# Design review of a nanobody against a bacterial DUF5615 domain-containing protein

The target was a bacterial DUF5615 domain-containing protein.

Target sequence: MNFLADENIDRQIVETLRDQGNNVIYIPEINPGINDEKVLEIAKENKAILITSDKDFGELVFRRKLISTGVILIRLHGYSTKRKQIIISDFLSNHSSEIENSFSVITKDNIRIRYRID

Starting nanobody, numbered sequentially along the chain: QVQLQESGGGLVQPGGSLTLSCAASGYTDDDYSMGWFRQAPGKENEGVAAINVKDGSTTYADSVKGRFTISRDNAKDTVYLRMNSLKPEDTAIYYCASGLFLLLKADWYDYWGQGTQVTVSS

In silico complex, binder last:
Amino acid sequence: MNFLADENIDRQIVETLRDQGNNVIYIPEINPGINDEKVLEIAKENKAILITSDKDFGELVFRRKLISTGVILIRLHGYSTKRKQIIISDFLSNHSSEIENSFSVITKDNIRIRYRID
Amino acid sequence: QVQLQESGGGLVQPGGSLTLSCAASGYTDDDYSMGWFRQAPGKENEGVAAINVKDGSTTYADSVKGRFTISRDNAKDTVYLRMNSLKPEDTAIYYCASGLFLLLKADWYDYWGQGTQVTVSS
Repeated sequence: MNFLADENIDRQIVETLRDQGNNVIYIPEINPGINDEKVLEIAKENKAILITSDKDFGELVFRRKLISTGVILIRLHGYSTKRKQIIISDFLSNHSSEIENSFSVITKDNIRIRYRID
Repeated sequence: QVQLQESGGGLVQPGGSLTLSCAASGYTDDDYSMGWFRQAPGKENEGVAAINVKDGSTTYADSVKGRFTISRDNAKDTVYLRMNSLKPEDTAIYYCASGLFLLLKADWYDYWGQGTQVTVSS
């Protein structure tokens, strides 16, 4: 799968996704500090699912249909890097067929996947 | 595990007032929203009011604007719905719900209380 991870996503999470055979564009590796408009252009060009920890950006992108591939919102503040990696790895192993065209939210309390309804 | 408990429902005359409470427990994130939804007999679930517990932002259904007020007591993890100028059309089971976003869309809320009956009748 193709993912785009913005600057608020831990590098170790990006490495976990890559180790599972995914293509991940990580914004700090190409142009730190690029604006949201450019981030969205790159996601569209690469048919990438957006991964972010910014809930307002993630909701806006999904609600306004700014990309067609989907959004994964990660809300795991305060967890260790290893614990985050385990949670995200398990999520992708169990839900990889469900995350396209979806808004997926991963919190300390639950995982929710909402399909886009037109 | 997040749990929500409503209280404060009852029977009230038209034009009267009532305050609902919803106590939340088990949340580990501080950036979430709580809302009130209602379902009258034979009608679909309707969003009433919601509040973002971190920043205090609110949203209301048009049918209740100016009559209902949502508020929060952070020390008690409790949200209140003060309902004034009640009408027979406000009769419903009122549910407290919580979710990540400040929206009046029920399918965006993850946790739900058991409901409390509000009856407005002379």

All structures and binding effects described here were computed rather than measured.

1. Introducing L100F into the binder's CDR3 lowered its predicted affinity relative to the starting design. Leu100 had rested against target Lys55 and made a backbone hydrogen bond to it. With phenylalanine, the binder could not be placed reliably, perhaps because a rigid ring fitted this spot less well than the smaller leucine. The swap was dropped.

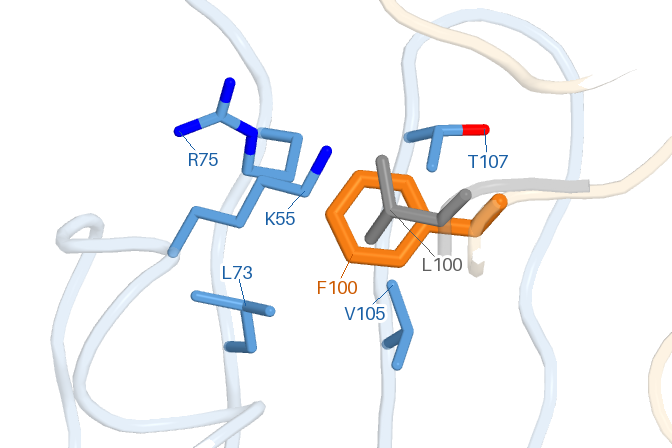
L100F near target Lys55, Leu73 and Arg75, with the old side chain in gray, the new one in orange and target residues in blue. These views use one predicted model apiece and draw its polar contacts as dashes; the text follows the consensus of the predictions, so the two can differ.

2. The D29R swap, in the binder's CDR1, was predicted to hurt binding. Asp29 had formed a salt bridge with target Arg75, and the variant had no dependable pose. Reversing the charge probably replaced an attraction with repulsion between arginines, and Asp29 was kept.

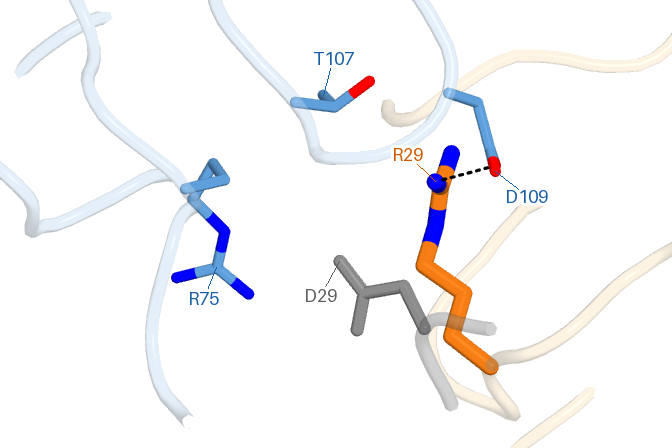
D29R beside target Arg75, Thr107 and Asp109.

3. Within the binder's CDR3, D110S decreased the computed affinity. Asp110 had lain against target Arg112 and formed salt bridges with Arg112 and Arg114. The variant's placement was uncertain, but a short, neutral serine cannot pair with those charges, which likely explained the loss. The starting design stood.

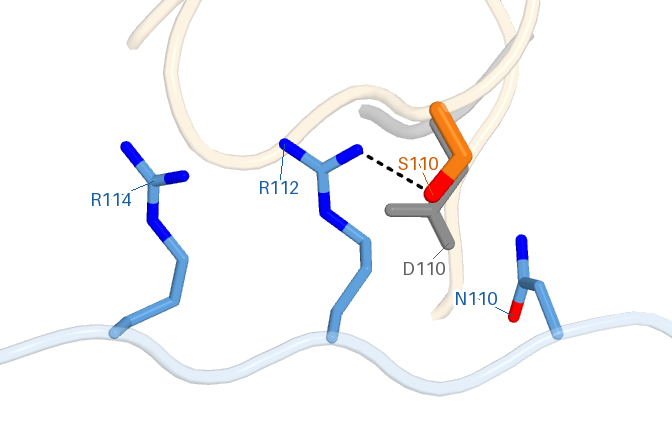
D110S with target Asn110, Arg112 and Arg114.

4. Following Y111F in CDR3, predicted binding was enhanced. Binder Tyr111 had hydrogen-bonded to target Asn110, whereas Phe111 packed against target Asp109 and Asn110, and binder Asp110 gained a hydrogen bond to that asparagine. Removing the hydroxyl may have let the ring settle while its neighbor took over the polar contact. This variant became the best design so far.

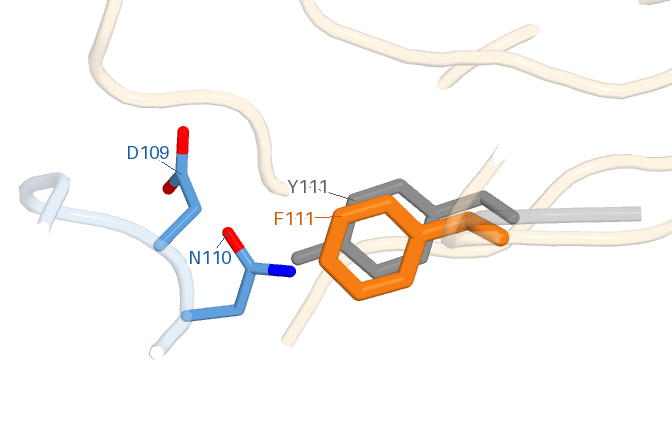
Y111F next to target Asp109 and Asn110.

5. Introducing W108F into CDR3 weakened the modelled affinity relative to the Y111F design. Binder Trp108 had packed against target Glu59, Phe103 and Arg114, and no trustworthy arrangement emerged with phenylalanine. The smaller ring probably could not span the surface that the indole had covered. Trp108 stayed.

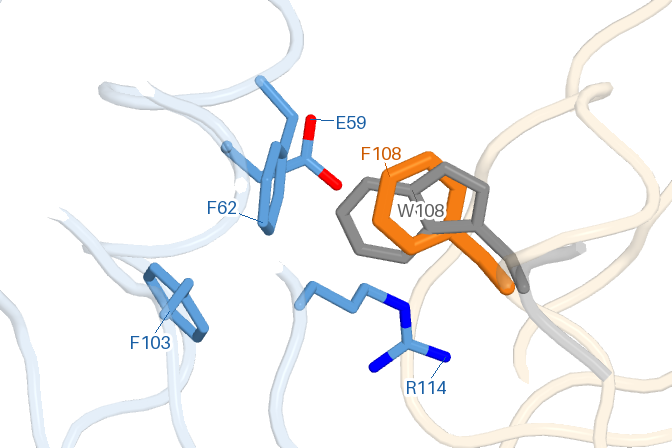
W108F among target Glu59, Phe62, Phe103 and Arg114.

6. L100F, now made alongside Phe111, was predicted to hurt binding severely. Binder Leu100 had still provided packing and a backbone hydrogen bond at target Lys55, and the variant again lacked a reliable pose. A loss in both backgrounds suggested that shape mattered here as well as hydrophobicity, and leucine was retained.

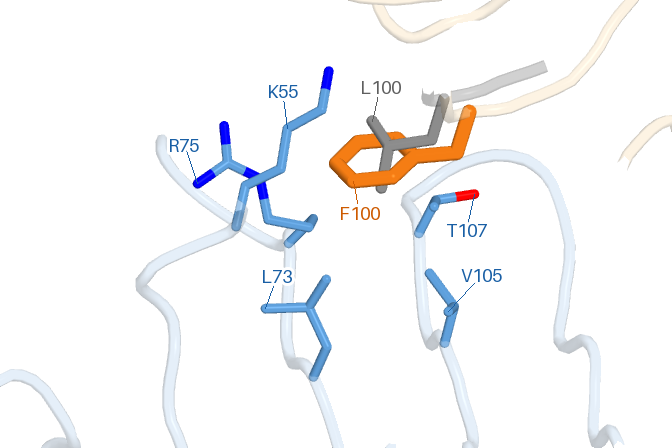
L100F with target Lys55, Leu73, Arg75, Val105 and Thr107.

7. Within the binder's CDR1, D31L sharply decreased the expected affinity. Asp31 had made salt bridges with target Lys55 and Arg75. The variant could not be positioned with confidence, but leucine would presumably have left those positive groups facing a hydrocarbon in place of a countercharge. The swap was discarded.

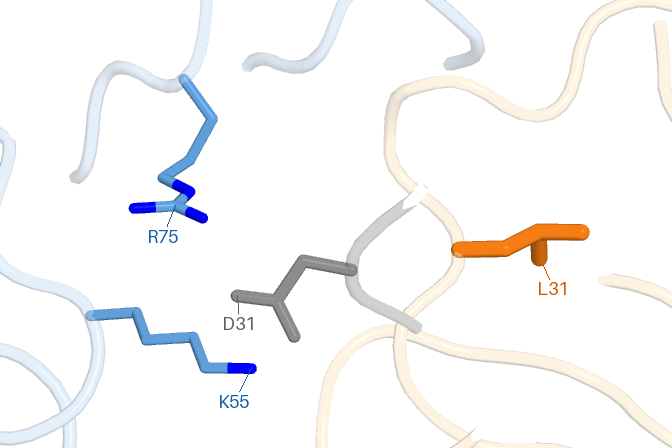
D31L laid onto the earlier design's pose, beside target Lys55 and Arg75.

8. Following D110Y in CDR3, computed binding was reduced. In the best design so far, binder Asp110 had a salt bridge to target Arg112, plus packing and a hydrogen bond with target Asn110. Tyrosine's contacts could not be established. Its hydroxyl can form hydrogen bonds, but the added bulk and missing charge probably counted against it, and it was not kept.

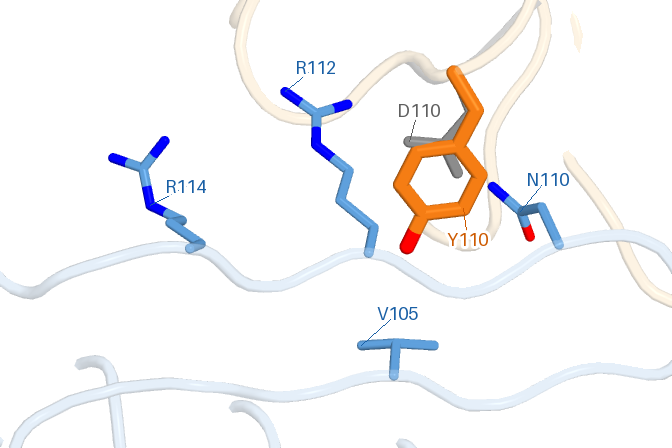
D110Y near target Val105, Asn110, Arg112 and Arg114.

9. Introducing D110L at the same binder position greatly decreased predicted affinity. Leucine offered neither the charge that had paired with target Arg112 nor a polar group for target Asn110, and the complex had no well-defined geometry. A purely hydrophobic side chain appeared ill suited to this polar patch. Asp110 remained.

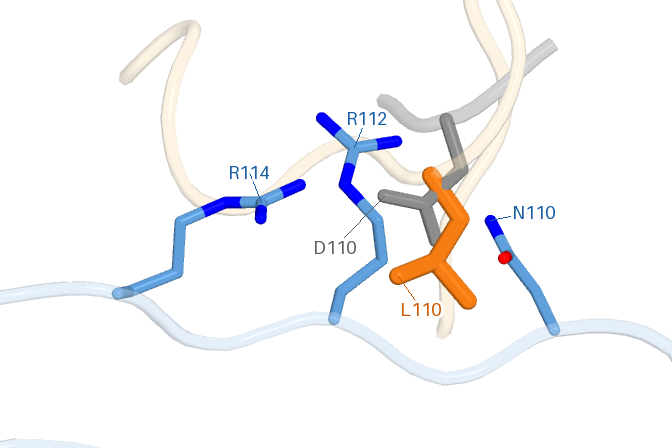
D110L beside target Asn110, Arg112 and Arg114.

10. The CDR3 swap D107E was predicted to hurt binding. Binder Asp107 had made backbone hydrogen bonds with target Arg112 and Arg114, and Glu107 kept only the link to Arg114. Since the charge was unchanged, the extra methylene may have disturbed how the loop lay along this target strand. The swap was set aside.

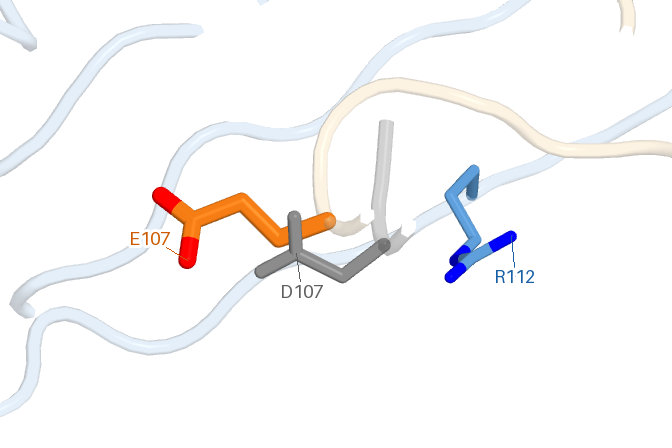
D107E next to target Arg112.

11. Within the binder's CDR1, T28K greatly increased the modelled affinity. Like Thr28, Lys28 packed against target Lys108 and made a backbone hydrogen bond to target Asp109. It gave up threonine's side-chain hydrogen bond to Asp109 and brought a positive charge near target Arg83, so its own contacts did not explain the gain. Binder Asp29, however, acquired a backbone hydrogen bond to target Asp109, possibly reflecting a better-seated loop. T28K/Y111F became the best design so far.

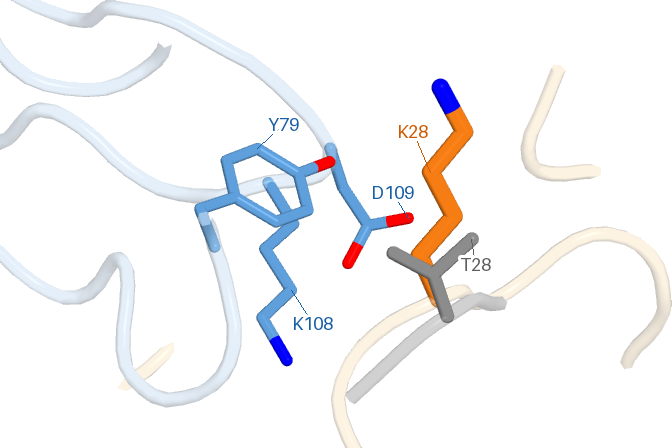
T28K with target Tyr79, Lys108 and Asp109.

12. Following D110N in CDR3, predicted binding fell below that of T28K/Y111F. The binder's new asparagine still touched target Asn110 but no longer hydrogen-bonded to it, and the salt bridges to target Arg112 and Arg114 gave way to a hydrogen bond with Arg112. Because asparagine is close to aspartate in size, this pointed to charge as the important property. Aspartate was kept.

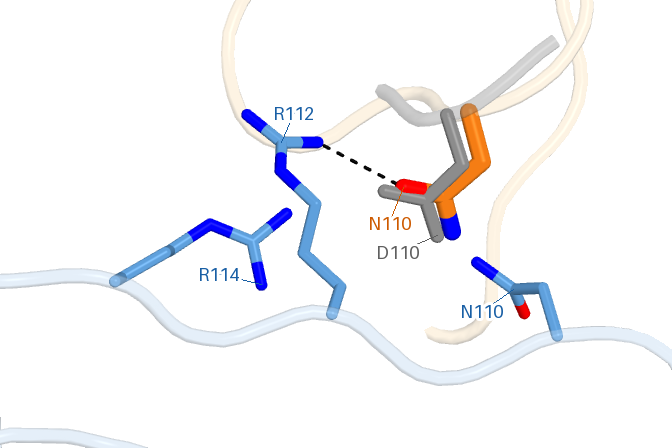
D110N among target Asn110, Arg112 and Arg114.

13. Introducing K28G into CDR1 cut the computed affinity sharply. Gly28 preserved the backbone hydrogen bond to target Asp109 but lost the packing against target Lys108. Binder Asp29 also lost its backbone bond to Asp109, and binder Asp110 stopped packing against target Asn110. The Asp29 bond had appeared with lysine but with neither threonine nor glycine, suggesting that the long side chain helped position the loop. Lys28 stayed.

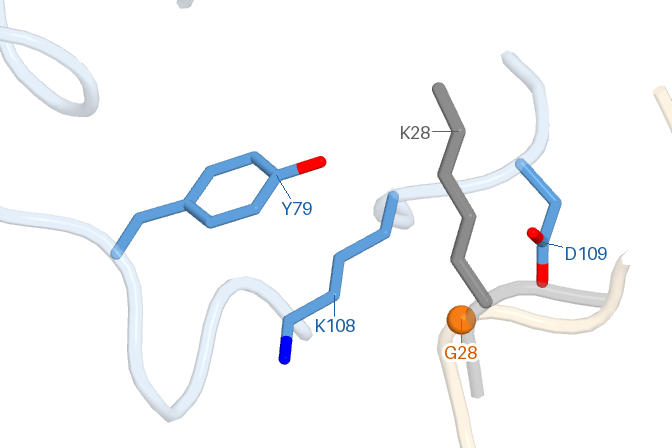
K28G near target Tyr79, Lys108 and Asp109.

14. D110L, repeated in the T28K/Y111F background, was predicted to hurt binding badly. Binder Leu110 merely leaned on target Arg112, without aspartate's salt bridges or its contacts with target Asn110. Binder Asp107 gained a salt bridge to target Arg114, while binder Trp108 lost its backbone hydrogen bond to that residue. The new ion pair apparently could not compensate, and the swap was rejected.

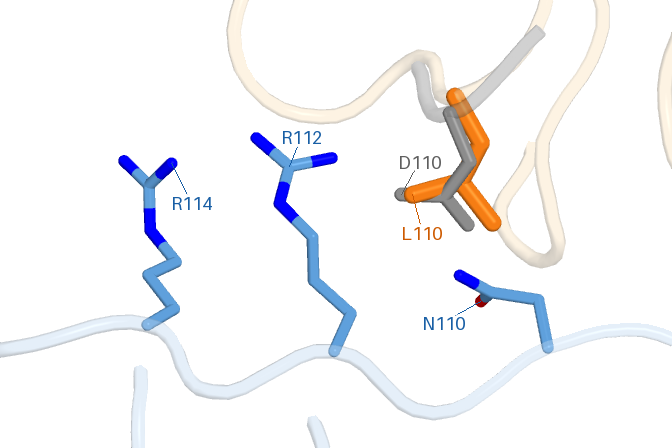
D110L with target Asn110, Arg112 and Arg114.

15. Within the binder's CDR3, L103R increased the expected affinity. Leu103 had only grazed target Glu59, whereas Arg103 formed a salt bridge with this helix residue, and binder Phe101 gained packing against target Val105. These gains seemed to outweigh the nearby positive charge of target Arg63. The swap was carried forward with T28K/Y111F.

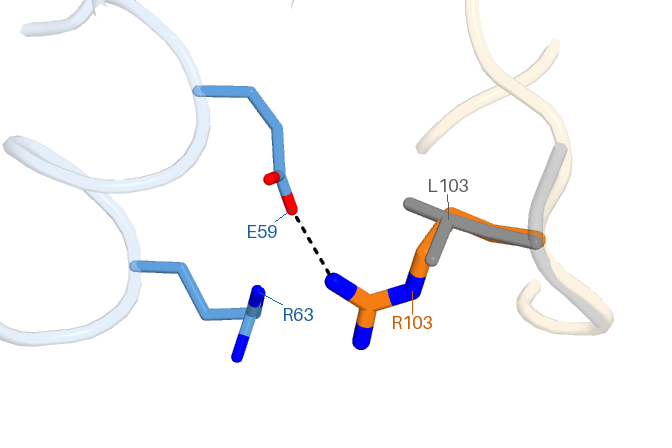
L103R beside target Glu59 and Arg63.

16. Following F101N in CDR3, modelled binding was greatly reduced. Binder Phe101 had nestled against target Lys55, Glu59, Phe103 and Val105, and the variant could not be placed reliably. A small polar amide probably could not replace a ring that reached both the helix and the hydrophobic strand residues. Phe101 was retained.

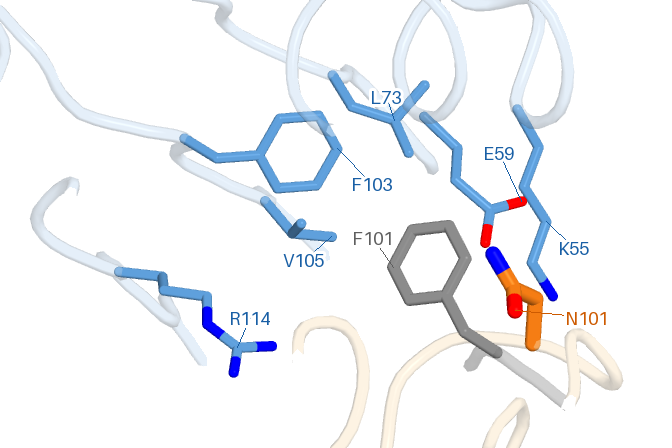
F101N among target Lys55, Glu59, Phe103 and Val105.

The best design overall was T28K/L103R/Y111F. It was predicted to bind far better than the starting nanobody, and its interface was modelled with confidence.

Final sequence: QVQLQESGGGLVQPGGSLTLSCAASGYKDDDYSMGWFRQAPGKENEGVAAINVKDGSTTYADSVKGRFTISRDNAKDTVYLRMNSLKPEDTAIYYCASGLFLRLKADWYDFWGQGTQVTVSS

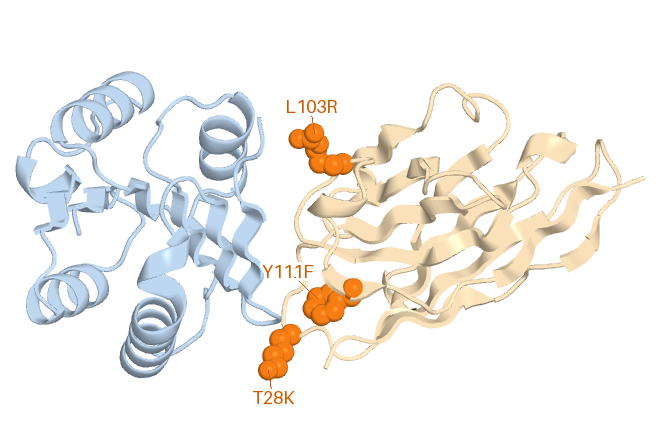
The final complex, with the target in pale blue, the binder in pale orange and the T28K/L103R/Y111F side chains as orange spheres.

The predictions favored a binder that met this target's basic residues with acids: Asp31 against target Lys55 and Arg75, and Asp110 against target Arg112 and Arg114. Every replacement tried at binder position 110 fared worse, leucine most of all. Charge pairing also worked in reverse, with binder Arg103 reaching target Glu59.

For packing, the predictions favored leucine at binder position 100, large aromatic side chains at 101 and 108 against target Phe103 and its surroundings, and phenylalanine over tyrosine at 111. Where backbone hydrogen bonds were involved, they preferred lysine at binder position 28 and aspartate over glutamate at 107.

The binder changes to avoid were neutralizing Asp31 or Asp110, reversing the charge of Asp29, putting a phenyl ring at 100, shrinking Phe101 or Trp108, and removing the side chain at 28. A nearby like charge was not in itself grounds for rejection, since both Lys28 and Arg103 improved predicted binding while sitting close to target arginines.